Side-chain swaps in a minibinder against arsenate reductase

The binder covers a patch of arsenate reductase from Pseudomonadota formed mainly by two helical stretches and a loop. Prolines, alanines and a leucine provide a nonpolar surface, bordered by glutamates and arginines. All structures and outcomes here come from computation, with no affinity measured.

Target sequence: MTTTMQIRFWWKPGCATNTRQIRLLKDAGCEVTVLDLLTEPWTPARLAGFLARKPVAEWFNPAAPAVKSGAVVPAAFSPEAALERLVAEPILIRRPLIEIGHARCSGFAPDWLAAQGVALAPEAPVPEGCSHGDAPAAFCPPPAVASPS

Starting binder, 94 residues: GDAEEIRRNERDIREWREDMREKGRGGREDRKKRRLAEEIMREFERVAREYDRAVAAGASAEVRRELRDNARAYYIAAKVVYMQFQRRLRAREQ

In silico complex, binder last:
Amino acid sequence: MTTTMQIRFWWKPGCATNTRQIRLLKDAGCEVTVLDLLTEPWTPARLAGFLARKPVAEWFNPAAPAVKSGAVVPAAFSPEAALERLVAEPILIRRPLIEIGHARCSGFAPDWLAAQGVALAPEAPVPEGCSHGDAPAAFCPPPAVASPS
Amino acid sequence: GDAEEIRRNERDIREWREDMREKGRGGREDRKKRRLAEEIMREFERVAREYDRAVAAGASAEVRRELRDNARAYYIAAKVVYMQFQRRLRAREQ
Repeated sequence: MTTTMQIRFWWKPGCATNTRQIRLLKDAGCEVTVLDLLTEPWTPARLAGFLARKPVAEWFNPAAPAVKSGAVVPAAFSPEAALERLVAEPILIRRPLIEIGHARCSGFAPDWLAAQGVALAPEAPVPEGCSHGDAPAAFCPPPAVASPS
Repeated sequence: GDAEEIRRNERDIREWREDMREKGRGGREDRKKRRLAEEIMREFERVAREYDRAVAAGASAEVRRELRDNARAYYIAAKVVYMQFQRRLRAREQ
């Protein structure tokens, strides 16, 4: 009877982009459990499950202060060193982390979500093509009508 | 390819487990950490076998990719734990 998609979504509390992403998922009919990325008791095994399909440089949040300043250079990390660092310093983890059933992904990826059965409404254009979810949400007015189009 | 990567990683896992058994003497906390590491390494081996079975059964590219990704996750996690073991061992040699 009920086939409501259950999603676990790890965010940085207060992040505007993550807030919009959560709203998009709820508008698509999903039940979203919102979890705090920064306080999650990560282990190497749990975190690696969200990250391993991507190149190491993509595991890092480019908007994190240490990354922007150059104190952390993602391209310089081995997978092991990166994983150890991200477990120790979750602010550096690329957001969001999403789990649907047993499937896990980092980043807000519409194609991956569609593969899991989540069809998002067309998203308002963003001024920057950052895939990290830390870019400020593009400010487009909400649609004037309730119908999708 | 992916099968070769998994085979290489299996060899590393075997070597790390042997090394830990030979050098792993410590208190209760060290034993708990070793057990966690060995569990992660066993999970890698289980997923590696699942991958081989999936290939033999003609599983879809998506299924094979997911198993490969799971194996990678356990391998990277196992390597982190093994590196932590090595650092603790070196600290005790002082």

The binder meets this patch with its third helix. Its Ala73, Ile76, Ala77 and Val80 cover target residues including Pro44, Ala45, Ala48, Pro79 and Leu83. At one end, binder Asp69 lies against target Arg53; toward the other, binder Lys79, Gln84 and Arg87 meet target Glu80 and Glu84. Each mutant is made from and compared with the reference, the best design so far.

The first mutant swaps tyrosine 75 to lysine and alanine 77 to isoleucine; predicted affinity falls far below that of the reference. Position 75 has no lasting target contact either way. Binder Ala77 rests on target Pro44 and Ala45, whereas Ile77 meets Ala52 and Trp59 in a shifted pose. The binder gains contacts with target His102 and Ala103 but loses packing on Ala48, Pro79 and Glu80. The bulkier isoleucine may displace the helix, though the two swaps cannot be separated.

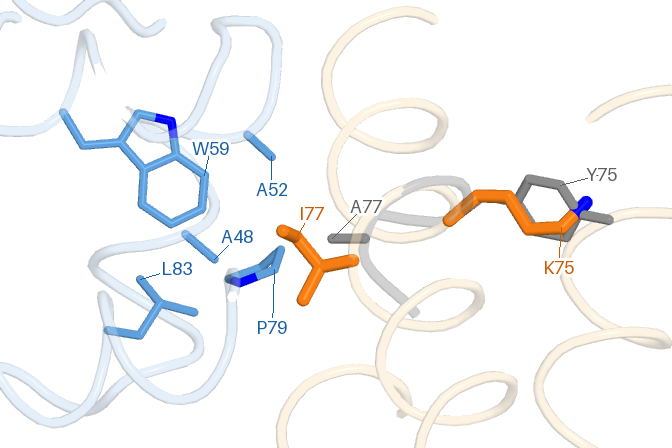
Alanine 77 to isoleucine and tyrosine 75 to lysine, with the old binder overlaid on the new pose, old side chains gray, new ones orange, and target Ala48, Ala52, Trp59, Pro79 and Leu83 blue. Throughout, dashed lines are the polar contacts of just the one model drawn; a bond that most other predictions lack is treated as absent in the text.

With lysine 79 to alanine in place, binding is predicted to be much weaker. Binder Lys79 lies along target Glu80 and forms a salt bridge, a close pairing of opposite charges. The mutant cannot be placed reliably on the target, plausibly because alanine has neither the reach nor the charge.

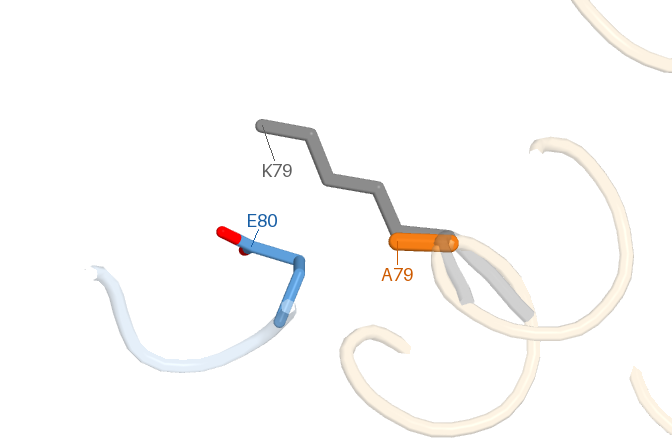
Lysine 79 to alanine, overlaid on the reference pose, with target Glu80.

Next come arginine 72 to leucine and glutamine 84 to tyrosine, and the prediction is sharply reduced binding. Binder Arg72 has no consistent partner, but Gln84 hydrogen-bonds to target Glu84. No dependable pose emerges. A large ring may fit poorly where the amide was, although either swap could be responsible.

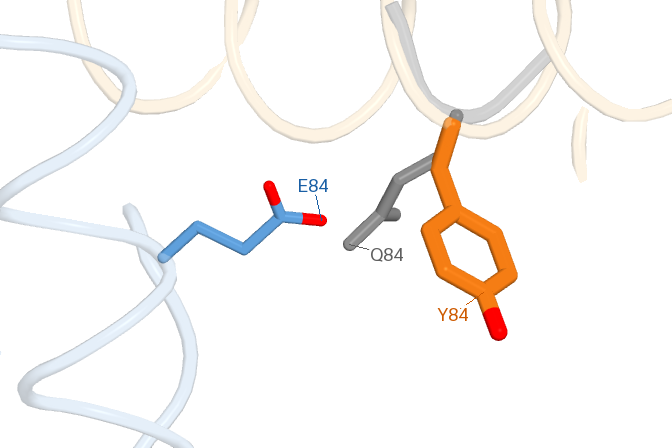
Glutamine 84 to tyrosine, overlaid on the reference pose, with target Glu84.

For alanine 73 to serine, modelled binding deteriorates greatly. Both side chains rest on target Ala48, so the contacts alone do not explain the drop. One possibility is that the serine hydroxyl gives up its water without finding a partner on this nonpolar surface.

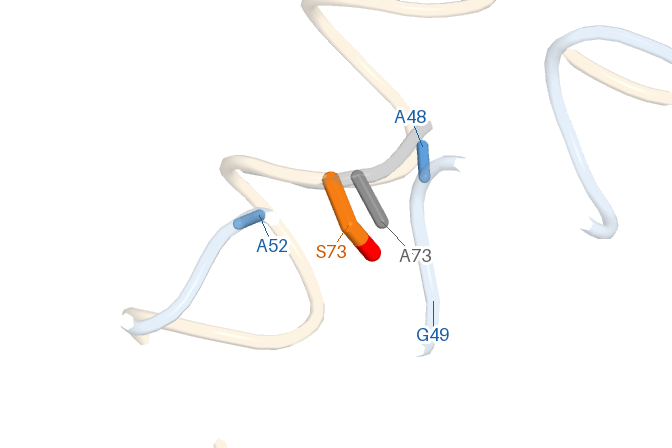
Alanine 73 to serine, with target Ala48, Gly49 and Ala52.

Carrying alanine 77 to glutamate, the binder is expected to bind far more weakly. A long, charged side chain replaces the methyl group against target Pro44 and Ala45, and the binder's placement becomes uncertain. Together with the isoleucine mutant, this suggests there is little spare room here.

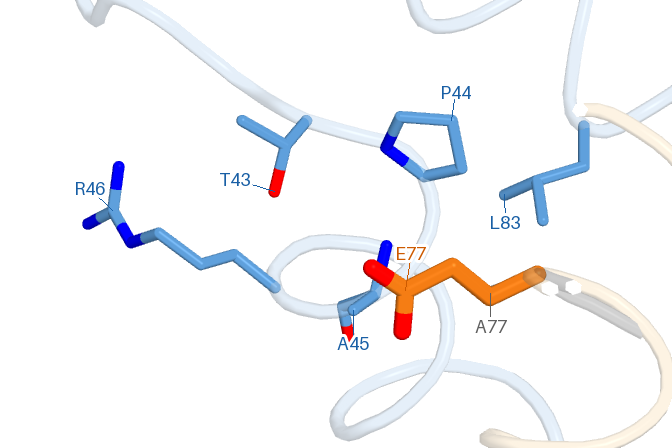
Alanine 77 to glutamate, overlaid on the reference pose, with target residues including Pro44, Ala45 and Leu83.

Another mutant combines asparagine 70 to tryptophan with glutamine 84 to histidine; computed affinity decreases steeply. In the reference, binder Asn70 only grazes target Arg104, while Gln84 bonds to target Glu84. The mutant has no trustworthy pose, and added bulk, a disturbed hydrogen bond or both could be the cause.

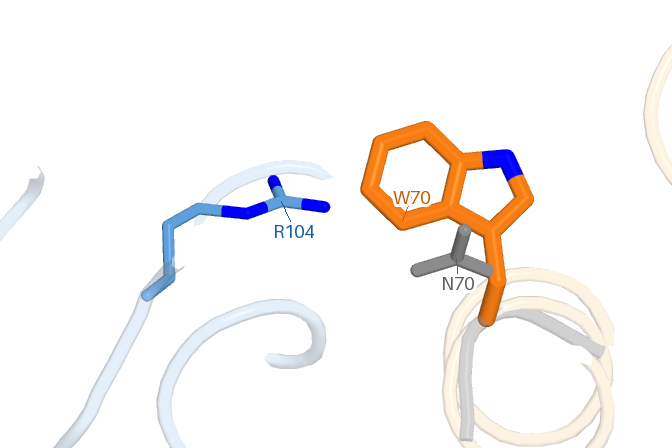
Asparagine 70 to tryptophan, overlaid on the reference pose, with target Arg104.

With glutamine 84 to aspartate and arginine 87 to tyrosine in place, predicted binding is far weaker. Both original residues engage target Glu84, by a hydrogen bond and a salt bridge respectively. The swaps remove a positive charge and add a negative one near that glutamate, which may be why no convincing complex results.

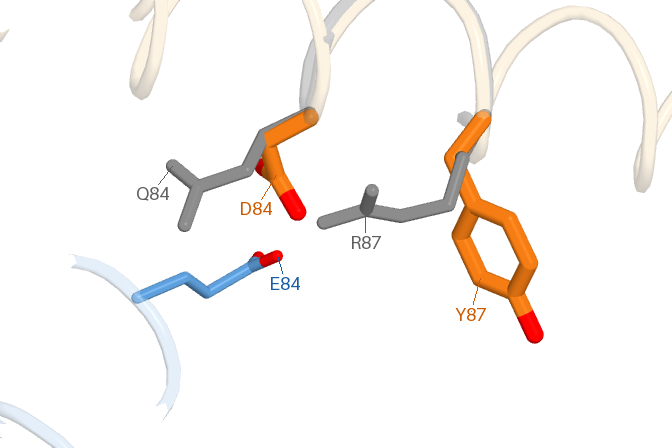
Glutamine 84 to aspartate and arginine 87 to tyrosine, overlaid on the reference pose, with target Glu84.

Turning to asparagine 70 to aspartate, the prediction is enhanced binding. Where binder Asn70 brushes target Arg104, the similarly sized Asp70 forms a salt bridge with Arg53 in the target's loop. Binder Val81 also settles against target Pro44. These contacts accompany the gain without establishing its cause. This mutant becomes the reference.

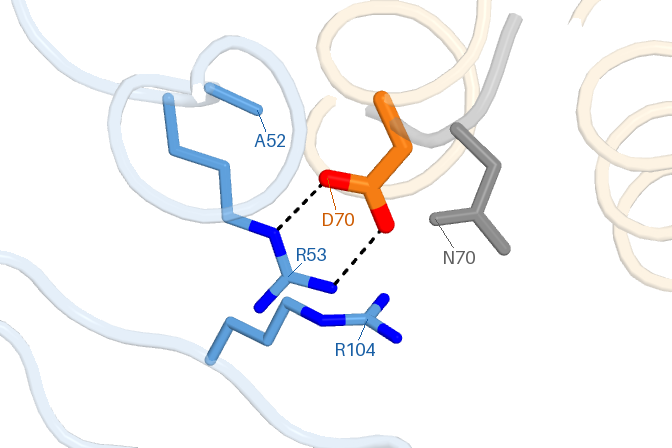
Asparagine 70 to aspartate, with target Ala52, Arg53 and Arg104.

For isoleucine 40 to threonine with glutamate 66 to asparagine, modelled binding improves. Position 40, on the binder's second helix, stays against target Ala45. Position 66, on the third, still touches target Arg53 but loses its salt bridge. Elsewhere, binder Glu39 gains a hydrogen bond to target Thr43, and binder Glu39 and Tyr74 both gain packing on Ala45. The smaller threonine may let the second helix sit closer, but neither swap is tested alone. Both carry forward into the new reference.

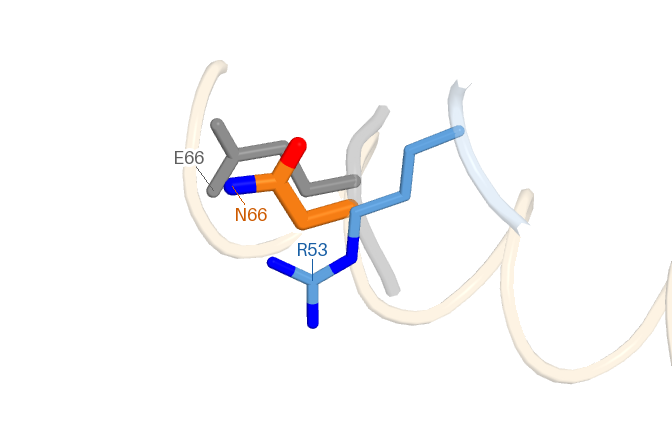
Glutamate 66 to asparagine, with target Arg53.

Carrying glutamate 43 to phenylalanine and arginine 87 to lysine, the binder is expected to bind about as well as the reference. On the second helix, Phe43 reaches target Ala45 and Arg46, where the glutamate has no stable contact. Binder Lys87, however, only skims target Glu84, without the salt bridge, and binder Glu39 loses its packing on Ala45. Gains and losses may cancel, and neither swap is kept.

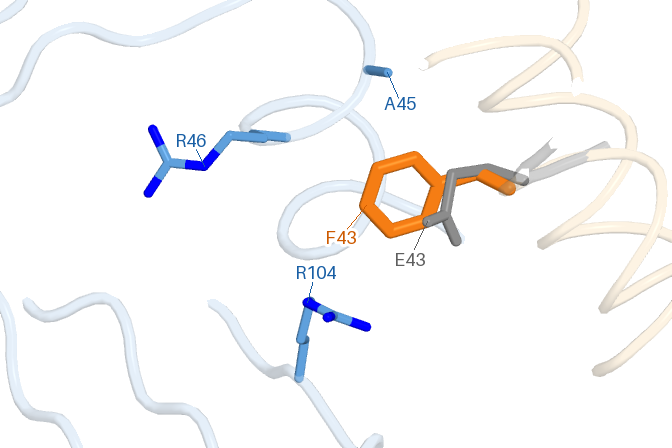
Glutamate 43 to phenylalanine, with target Ala45, Arg46 and Arg104.

The next mutant swaps aspartate 70 to threonine; predicted affinity roughly matches the reference. The salt bridge to target Arg53 disappears, leaving a faint contact with Ala52. That bridge therefore seems dispensable in this background, and charge alone is a doubtful explanation for the earlier gain. The reference keeps Asp70.

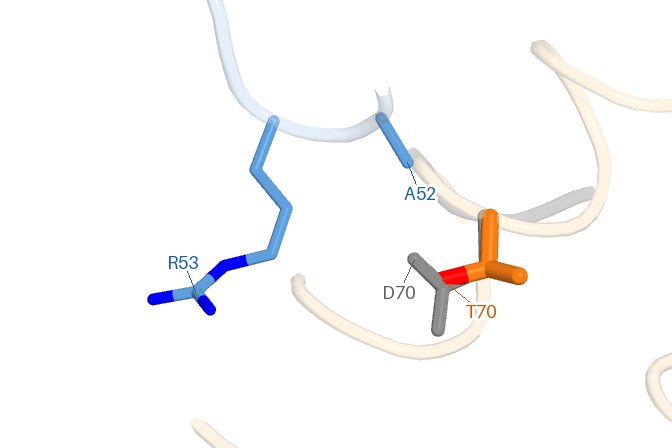
Aspartate 70 to threonine, with target Ala52 and Arg53.

With valine 81 to methionine and arginine 87 to histidine in place, computed binding is weaker. Binder Met81 sits on target Pro44 as valine does, but His87 loses the bridge to target Glu84. Binder Leu36 and Glu39 also lose contacts around target Thr43 and Ala45. The longer methionine may nudge the second helix away, or the missing charge may matter.

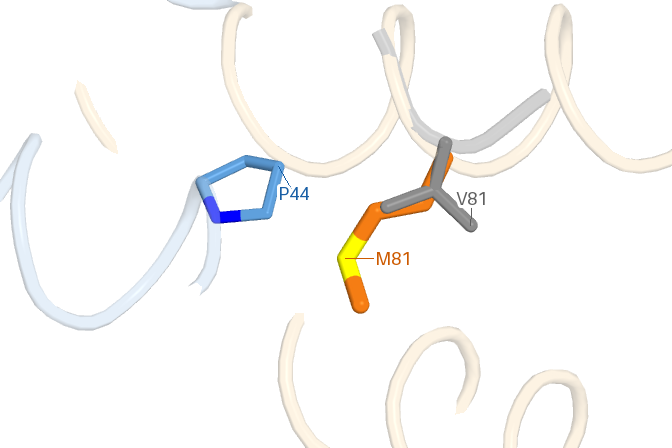
Valine 81 to methionine, with target Pro44.

Consider tyrosine 74 to aspartate with alanine 77 to serine, for which the prediction is greatly reduced binding. Binder Tyr74 covers target Ala45 and Gly49 and hydrogen-bonds to Arg104, while binder Ala77 rests on target Pro44. The mutant finds no reliable placement. Both swaps bring polar groups to a largely nonpolar surface, a likely cost that cannot be divided between them.

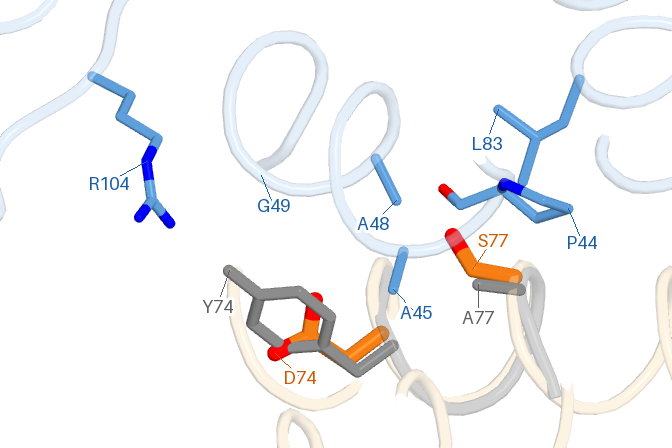
Tyrosine 74 to aspartate and alanine 77 to serine, overlaid on the reference pose, with target residues including Pro44, Ala45, Gly49 and Arg104.

For aspartate 19 to glutamate, modelled binding is essentially unchanged. Neither side chain holds a target contact from this position on the binder's first helix, and the charge is conserved. The reference stays.

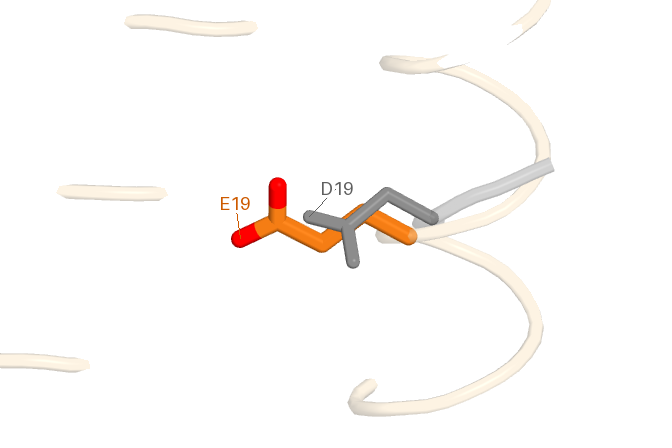
Aspartate 19 to glutamate, with no target residue near enough to draw.

Carrying threonine 40 to leucine and arginine 87 to lysine, the binder is expected to bind more weakly. Leu40 still meets target Ala45, but Lys87 loses hold of target Glu84. Also lost are binder Glu39's hydrogen bond to target Thr43, and the packing of binder Tyr74 and Ile76 on target Ala45 and Leu83 respectively. A preference for a small residue at 40 would fit both leucine and the original isoleucine, though the lysine may contribute.

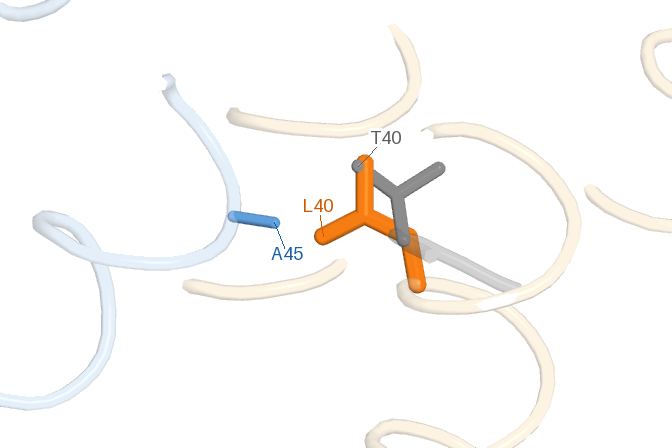
Threonine 40 to leucine, with target Ala45.

A further mutant swaps glutamate 43 to leucine; predicted affinity is about level with the reference. Leucine makes a glancing contact with target Ala45, where glutamate has no regular partner, and binder Gln84 loses its packing on target Glu84. As with phenylalanine, a nonpolar side chain here brings no evident gain, and it is not kept.

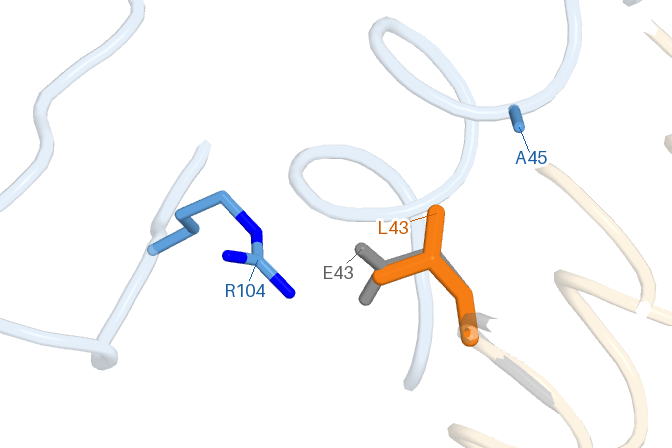
Glutamate 43 to leucine, with target Ala45 and Arg104.

The best design overall carries asparagine 70 to aspartate, isoleucine 40 to threonine and glutamate 66 to asparagine. Its interface is modelled with confidence, and its predicted binding is far better than that of the start.

Final binder: GDAEEIRRNERDIREWREDMREKGRGGREDRKKRRLAEETMREFERVAREYDRAVAAGASAEVRRNLRDDARAYYIAAKVVYMQFQRRLRAREQ

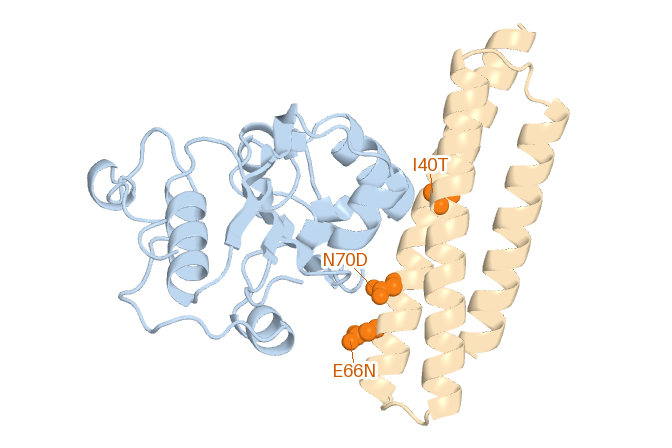
The whole final complex, with the target pale blue, the binder pale orange and side chains that differ from the start as orange spheres.

Against this target, the predictions favor a closely fitting nonpolar face on the binder's third helix. That means alanine at 73 and 77, against target Ala48 and Pro44, surrounded by binder Tyr74, Ile76, Val80 and Val81. They also favor partners for the target's glutamates: most clearly Lys79 for Glu80, and, on evidence from paired swaps only, Gln84 and Arg87 for Glu84. Near target Arg53, aspartate or threonine serves at binder position 70, and position 66 need not be charged. Threonine at 40, introduced alongside Asn66, is favored where the second helix meets target Thr43 and Ala45, while binder positions 19 and 43 appear tolerant. The predictions argue against a polar group at 73, bulk or charge at 77, and stripping positive charges or hydrogen-bond donors from the side facing the target's glutamates.